Interviewer: The target is a diguanylate cyclase from Enterobacteriaceae: MSDLDRFKRINDNYGHLQGDKVLQFVSRLLMDSVRPQDIAARIGGEEFVLLLNQTSSEAALQIAERIRLKLSSVDSASSGGQLPEPITISMGVFTATSTNTSAETCVECADKAMYEAKETGRNRVVVFR

The starting minibinder is: SAPMLRAMIGELADILQNSPEYSKEEHLDIAKRIIDLMAALQAEERPGRRVHVPVVLIDAPDN

The predicted pose of the binder on its target:
């Protein structure tokens, strides 16, 4: 098993400046992959959120998978050295289909799905049921 | 009104994207406000249609 896709290991192996470049690269990839009406943002040290306006659950999954696959195909050379090695992401998706679903529930369900993606092998998208 | 809701969403998005000193909880609070505004905007622009606001959380690089 390789731990080379974990962010702590990126900082430990390559230093914090390289880790910061990795996060900047991921941020730009996310922003470039969504529409102007969508929002991509960093919410924690290595966590990000996408808020996809007027997007069905199926379309959201397709967007998430496109991003995941695109990132996984980038190596150090193709990133201009921003990625010291190939990296992957784990993503959780939840789409409310009722106006009765609170924003807190939306975030909580997406977080649970993201945790499942990590626990079942990482480098995958999970849609919350 | 729809123009007002769009303006509020834009302001909160700018804060969310440009406040690296905020905690995860503070960023999530802003994200939750945006989710509510997006739902309200869809309800105003598309009365009688379903509201769809997907939320995607990402742990990247993989932790």
């Amino acid at each position: 098993m390789s731990d080379l896709d974990r962010f702590k290991r990126i900082n430990d192996n390559y230093g914090h400046l390289q880790g910061d470049k990795v996060l900047q690269f991921v941020s730009r990839l996310l922003m470039d992959s969504v529409r102007p009406q969508d929002i991509a943002a960093r919410i924690g040290g290595e966590e990000f959120v996408l808020l996809l306006n007027q997007t069905s659950s199926e379309a959201a999954l397709q967007i998430a998978e496109r991003i995941r696959l695109k990132l996984s195909s980038v190596d150090s050379a193709s990133s201009g050295g921003q990625l010291p090695e190939p990296i992957t992401i784990s993503m959780g998706v939840f789409t409310a289909t009722s106006t009765n679903t609170s924003a807190e529930t939306c975030v909580e369900c997406a977080d649970k799905a993201m945790y499942e993606a990590k626990e079942t092998g990482r480098n995958r998208v999970v849609v919350f049921r | 009104s729809a123009p007002m809701l769009r303006a509020m969403i834009g302001e909160l998005a700018d804060i969310l994207q440009n406040s690296p000193e905020y905690s995860k909880e503070e960023h999530l609070d802003i994200a939750k406000r945006i989710i509510d505004l997006m739902a309200a905007l869809q309800a105003e622009e598309r009365p009688g249609r379903r509201v769809h606001v997907p939320v995607v959380l990402i742990d990247a690089p993989d932790n």

All structures and binding outcomes here are computed predictions, untested by experiment.

The first variant is A31M/L57I. Binder A31, in helix 2, grazes target L51, while L57, in the binder's strand, rests against target V49, A110 and D111. Does the pair reduce binding?

Designer: Yes, it reduces predicted binding. M31 reaches target V49, L51 and V107, and I57 trades V49 for V107. Helix 2 loses contacts with target I43, perhaps displaced by methionine's bulk, though neither mutation is isolated. The starting design remains the best design so far.

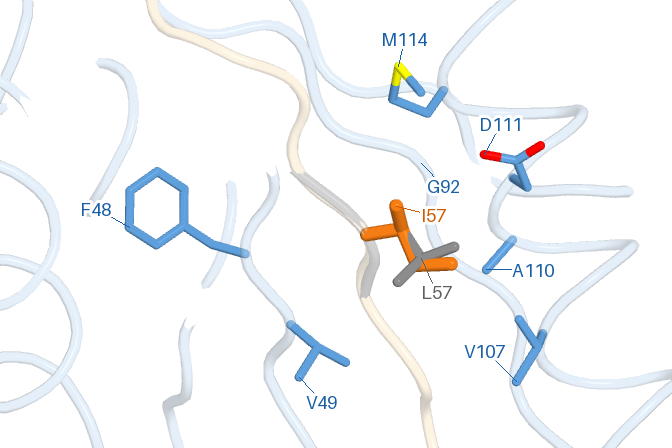
L57I is shown near target V49, V107, A110 and D111, with the old side chain gray, the new one orange and target residues blue. Each close-up shows one of several predicted models, with close polar atoms joined by dashes; the description keeps to bonds found in a majority of the models.

Interviewer: Binder strand residue I58 sits among target L30, F48, L50, I89 and M91. Would I58R be an upgrade?

Designer: No, a large predicted downgrade. Arginine lies against target D3, L4 and E47 instead, and the backbone hydrogen bond to F48 disappears. The hydrophobic pocket probably cannot accommodate a charge.

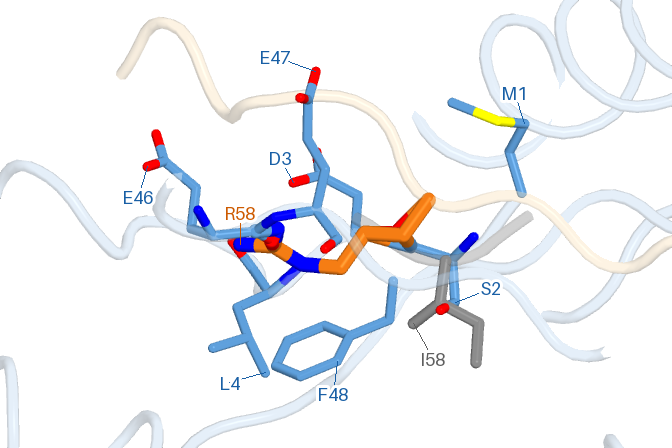
I58R is shown with target D3, L4, E47 and F48.

Interviewer: Binder I9, in helix 1, skims target I39, L57 meets target V49, A110 and D111, and I58 fills that pocket. Is I9A/L57V/I58N favourable?

Designer: No, it is modelled as strongly unfavourable. A9 has no lasting contact, V57 loses target V49, and N58 keeps its backbone pairing but loses target L30 and L50. A polar amide in the pocket is a plausible cause, though the other mutations may contribute.

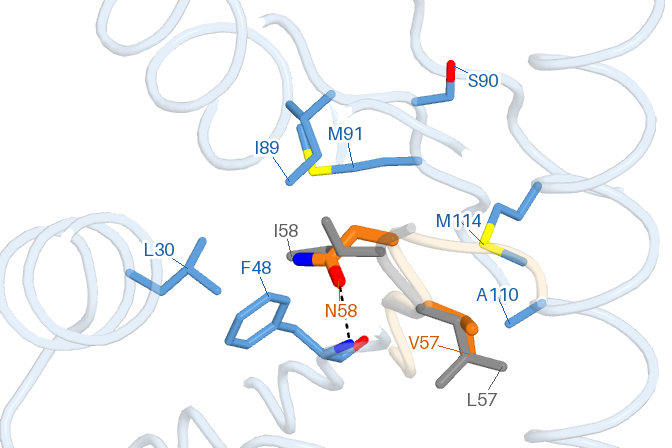
I58N and L57V are shown with target L30, F48, M91 and A110.

Interviewer: Binder L16, in helix 1, leans on target A41. Binder L41 in helix 2 brushes target N53, and loop residue V53 brushes target L52 and F94 through A96. Does L16Y/L41G/V53A make a stronger partner?

Designer: No, a far weaker one is predicted. The binder has no reliable placement, so contacts cannot explain it. Tyrosine might crowd the interface, or glycine might loosen the helix.

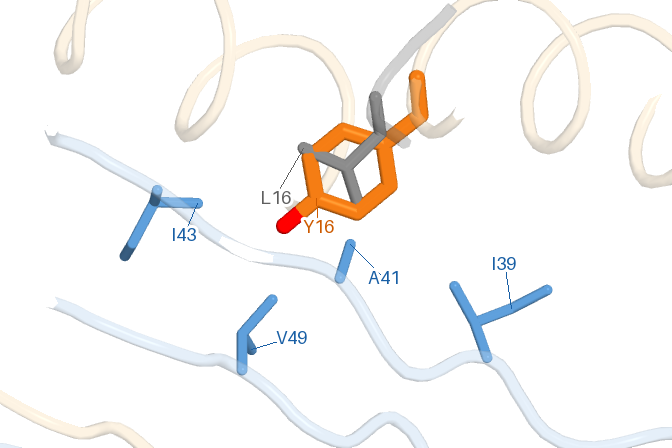
L16Y is shown with target I39, A41, I43 and V49.

Interviewer: A31G/V53F changes two binder residues with only light contacts, near target L51 and A96 respectively. Is it affinity-enhancing, affinity-reducing or neutral?

Designer: Affinity-reducing, by prediction. F53 settles against target A96 and G31 still hardly reaches L51, while helix 2 loses contacts with target I43 and N53. Glycine may destabilise the helix, but the two effects cannot be separated.

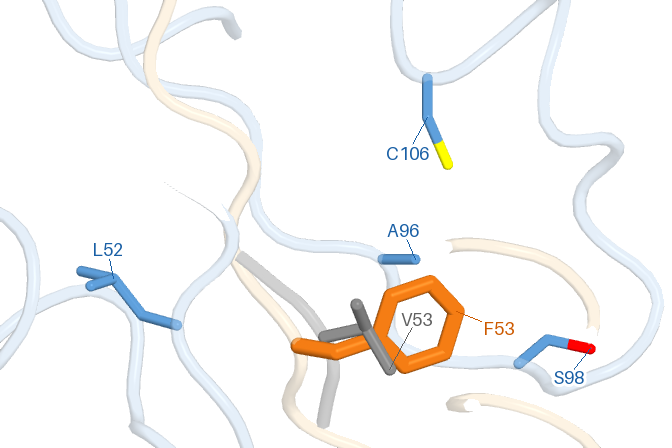
V53F is shown with target L52, A96, S98 and C106.

Interviewer: Binder S23, in the loop between the helices, only brushes target I43. Does S23N reduce binding?

Designer: Yes, computed binding falls. N23 remains peripheral, while binder H27 moves its hydrogen bond from the backbone of target I43 to R42. Serine often caps a helix's start, so local geometry may matter, but the contacts give no clear explanation.

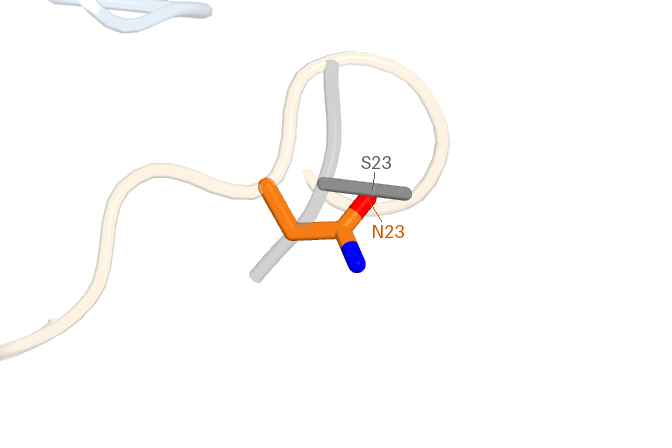
S23N is shown with no target residue close enough to draw.

Interviewer: Binder K32, in helix 2, lies against target A103, E104 and V107. In the strand, V56 contacts target L50, M91 and V93, and A60 contacts target I89. Would K32S/V56N/A60G be an upgrade?

Designer: No, a predicted downgrade. S32 scarcely reaches its neighbours, N56 loses target M91, and G60 loses target I89. Both strand positions keep their backbone pairing, suggesting that lost side-chain packing is the cost.

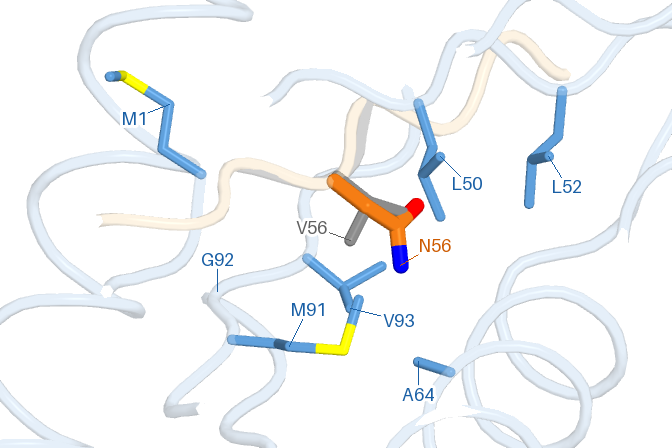
V56N is shown with target L50, L52, M91 and V93.

Interviewer: Is L16D, replacing the binder leucine against target A41, a favourable change?

Designer: No, it is very unfavourable for predicted binding. Aspartate only grazes target A41 and R42, and binder Q17 and H27 lose their hydrogen bonds to the target backbone. A short, charged side chain probably suits this nonpolar patch poorly.

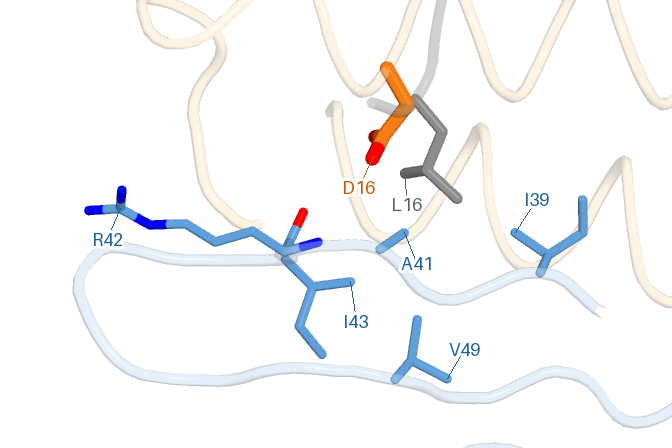
L16D is shown with target I39, A41, R42 and I43.

Interviewer: Binder Q42, in helix 2, hydrogen-bonds to target N53 and touches Q54, while binder V53 sits loosely near target L52. Does Q42I/V53D give a stronger partner?

Designer: No, a weaker one is expected. I42 still touches target Q54, but its side chain cannot hydrogen-bond, and D53 makes only glancing contacts. Either the missing bond or the unpaired charge could be responsible.

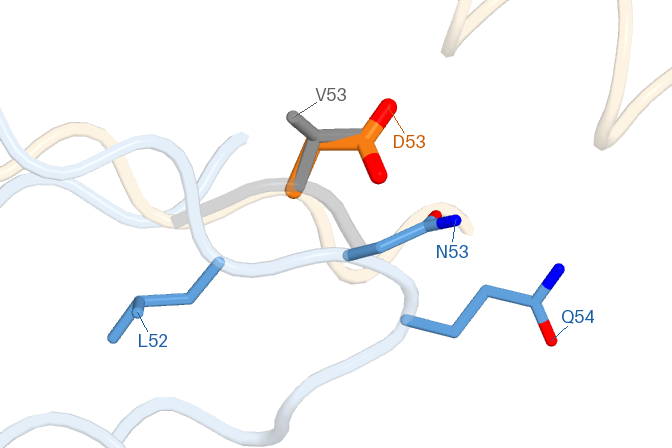
V53D is shown with target L52, N53 and Q54.

Interviewer: In binder helix 2, K32 meets target A103, E104 and V107, and I34 meets target I39 and L51. How would you categorise K32Y/I34V?

Designer: As affinity-reducing in the model. Y32 keeps the same neighbours, but V34 no longer reaches target I39. The shorter side chain may be the problem, as may removing a positive charge near target E104.

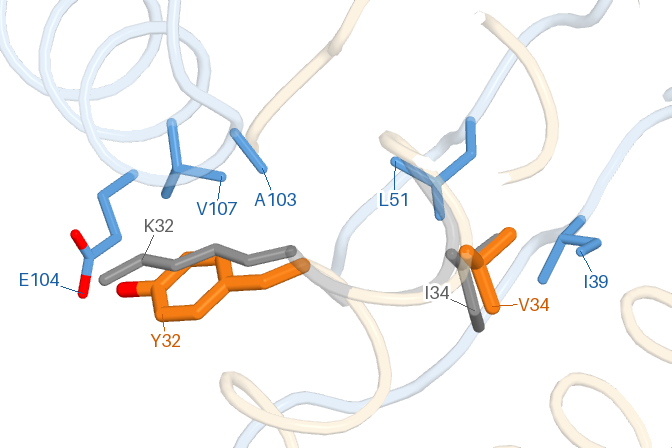
K32Y and I34V are shown with target I39, L51, A103, E104 and V107.

Interviewer: Binder D36, also in helix 2, hardly contacts target A103. Does D36S reduce binding?

Designer: No, predicted binding holds. Serine is equally peripheral, which probably explains the tolerance. Binder N63 gains a hydrogen bond to target E85 without evident benefit, and the mutation is not kept.

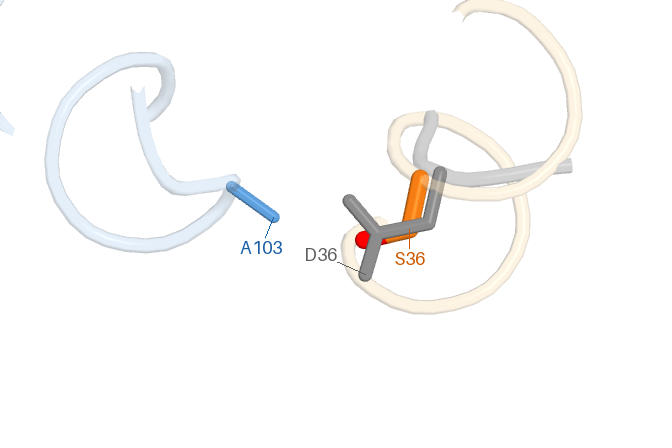
D36S is shown with target A103.

Interviewer: Binder H27, in helix 2, touches target I43 and hydrogen-bonds to its backbone, while I34 spans target I39 and L51. Suppose H27K/I34L is swapped in. Is that an upgrade?

Designer: Yes, a predicted upgrade, and it becomes the best design so far. K27 touches target I43 without the hydrogen bond, and L34 keeps both neighbours. Binder V56 gains target L52, and binder N63 bonds to target E85. Leucine may fit more comfortably, but the contacts don't establish which mutation helps.

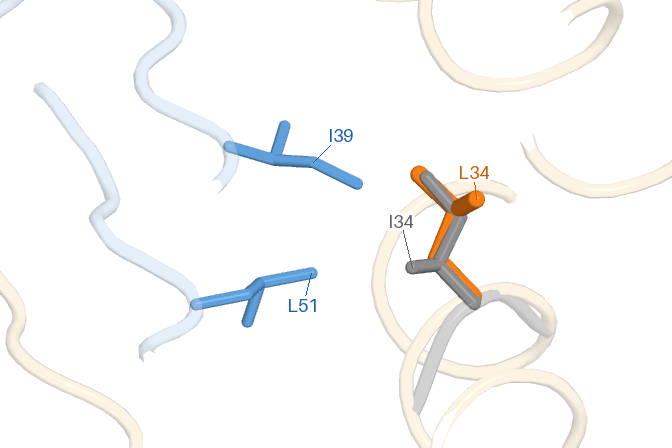
I34L is shown with target I39 and L51.

Interviewer: In that design, binder L57 still rests against target V49, A110 and D111. Is L57R favourable?

Designer: Yes, it is predicted to be favourable, and it is carried forward. Arginine keeps the backbone pairing with target G92, forms salt bridges with target E47 and D111, and hydrogen-bonds to the V107 backbone. It also touches target A110 and M114. Its long stem probably preserves packing while its charged tip satisfies acids that leucine cannot.

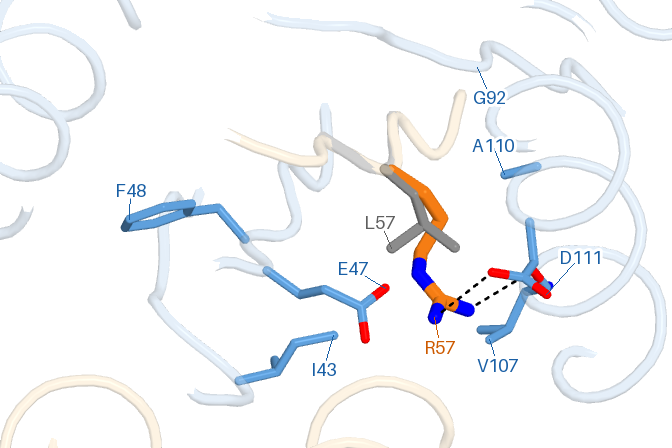
L57R is shown with target E47, G92, V107, A110 and D111.

Interviewer: P61, in the binder's tail, now lies against target F7, I10 and I87. Does P61D give a stronger partner than the best design so far?

Designer: No, an equivalent one by prediction, so it is not adopted. D61 hydrogen-bonds to target T88, S90 and nearby backbone groups, but proline's contacts vanish and binder A60 loses target V26, F48 and I89. The polar gains may simply offset the lost packing.

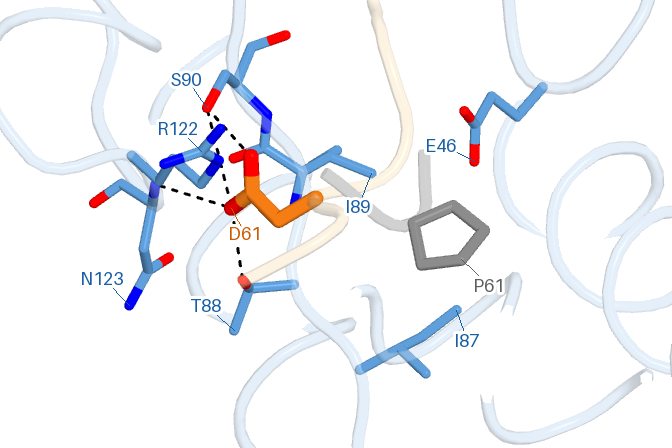
P61D is shown with target T88, I89, S90, R122 and N123.

Interviewer: Binder R46, in the loop after helix 2, skims target Q54. Which category does R46N fall into?

Designer: Affinity-neutral, as computed. Asparagine also just skims target Q54, so this contact probably contributes little. The binder keeps R46.

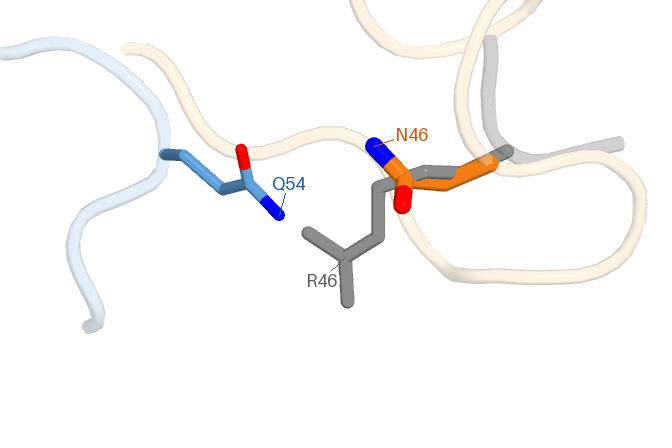
R46N is shown with target Q54.

Interviewer: Binder loop residue H52 touches target Q54 and T55. In the tail, P61 meets target F7, I10 and I87, and D62 hydrogen-bonds to target T88, S90 and N123. Does H52T/P61D/D62N reduce binding?

Designer: No, it increases predicted binding, and all three are kept. T52 retains the backbone pairing with target Q54 and adds a hydrogen bond to the T55 backbone. D61 takes over much of D62's network, while N62 lies against target R6 and F7. Since P61D alone is neutral, the gain presumably needs H52T, D62N or their interplay with it.

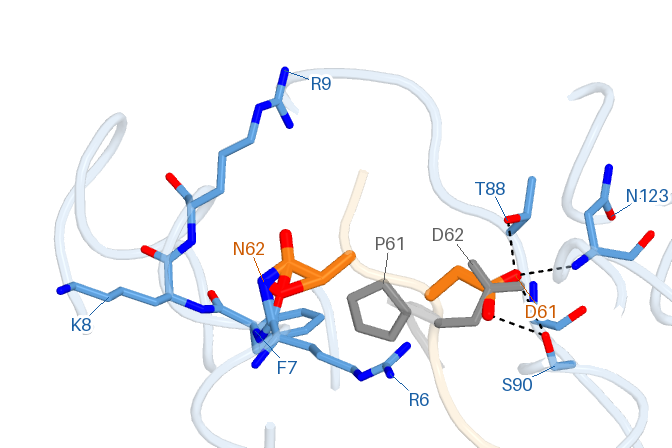
P61D and D62N are shown with target R6, F7, T88, S90 and N123.

Interviewer: Binder P54, just before the strand, contacts target L52, T55, A60 and T95, and V56 contacts target L50, L52, M91 and V93. Would adding P54F/V56Y be an upgrade?

Designer: No, a large downgrade in the model. F54 now pairs with the backbone of target L50, and Y56 with target F48, the former partners of binder V56 and I58. Binder R57 loses target V107, and Q42 its bond to target N53. The two bulky rings probably push the strand out of register by two residues.

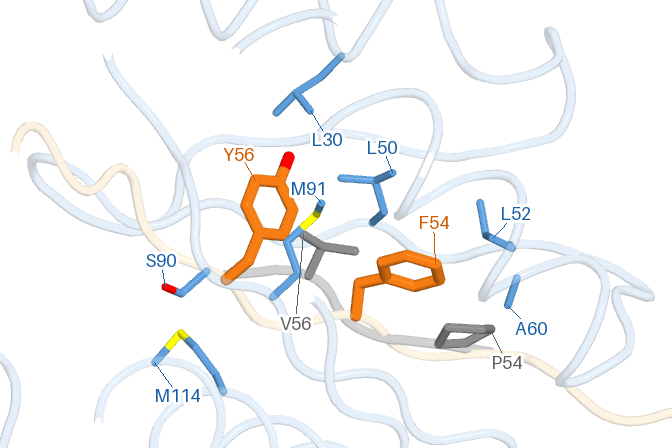
V56Y and P54F are shown with target L30, L50, L52 and M91, with the old binder laid onto the new pose.

Interviewer: Which design is best overall?

Designer: The one carrying H27K/I34L/H52T/L57R/P61D/D62N, which has a confidently modelled interface and is predicted to bind far better than the start: SAPMLRAMIGELADILQNSPEYSKEEKLDIAKRLIDLMAALQAEERPGRRVTVPVVRIDADNN

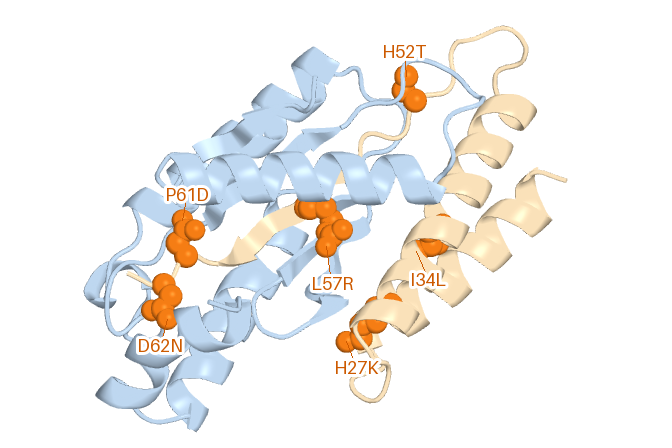
The final complex is shown with the target pale blue, the binder pale orange and side chains that differ from the start as orange spheres.

Interviewer: What does this target want from a binder?

Designer: The predictions favour a strand paired in register with the target backbone, with compact nonpolar residues at binder positions 54 and 56 and isoleucine at 58 in the hydrophobic pocket. At 57, they favour arginine bridging target E47 and D111.

On the binder's helices, they favour leucine at 16 against target A41, and a hydrophobic residue at 34 long enough to reach target I39 and L51. Around the edges, binder Q42, T52 and D61 supply hydrogen bonds, though support for these and for positions 34, 54 and 56 comes from combined mutations.

They argue against burying charge at 16 or 58 and, less directly, against polar side chains at 56 or 58, paired aromatic rings at 54 and 56, and glycine in helix 2. Binder positions 36 and 46 tolerate the mutations tried, but S23 shows that light contact does not guarantee freedom to change.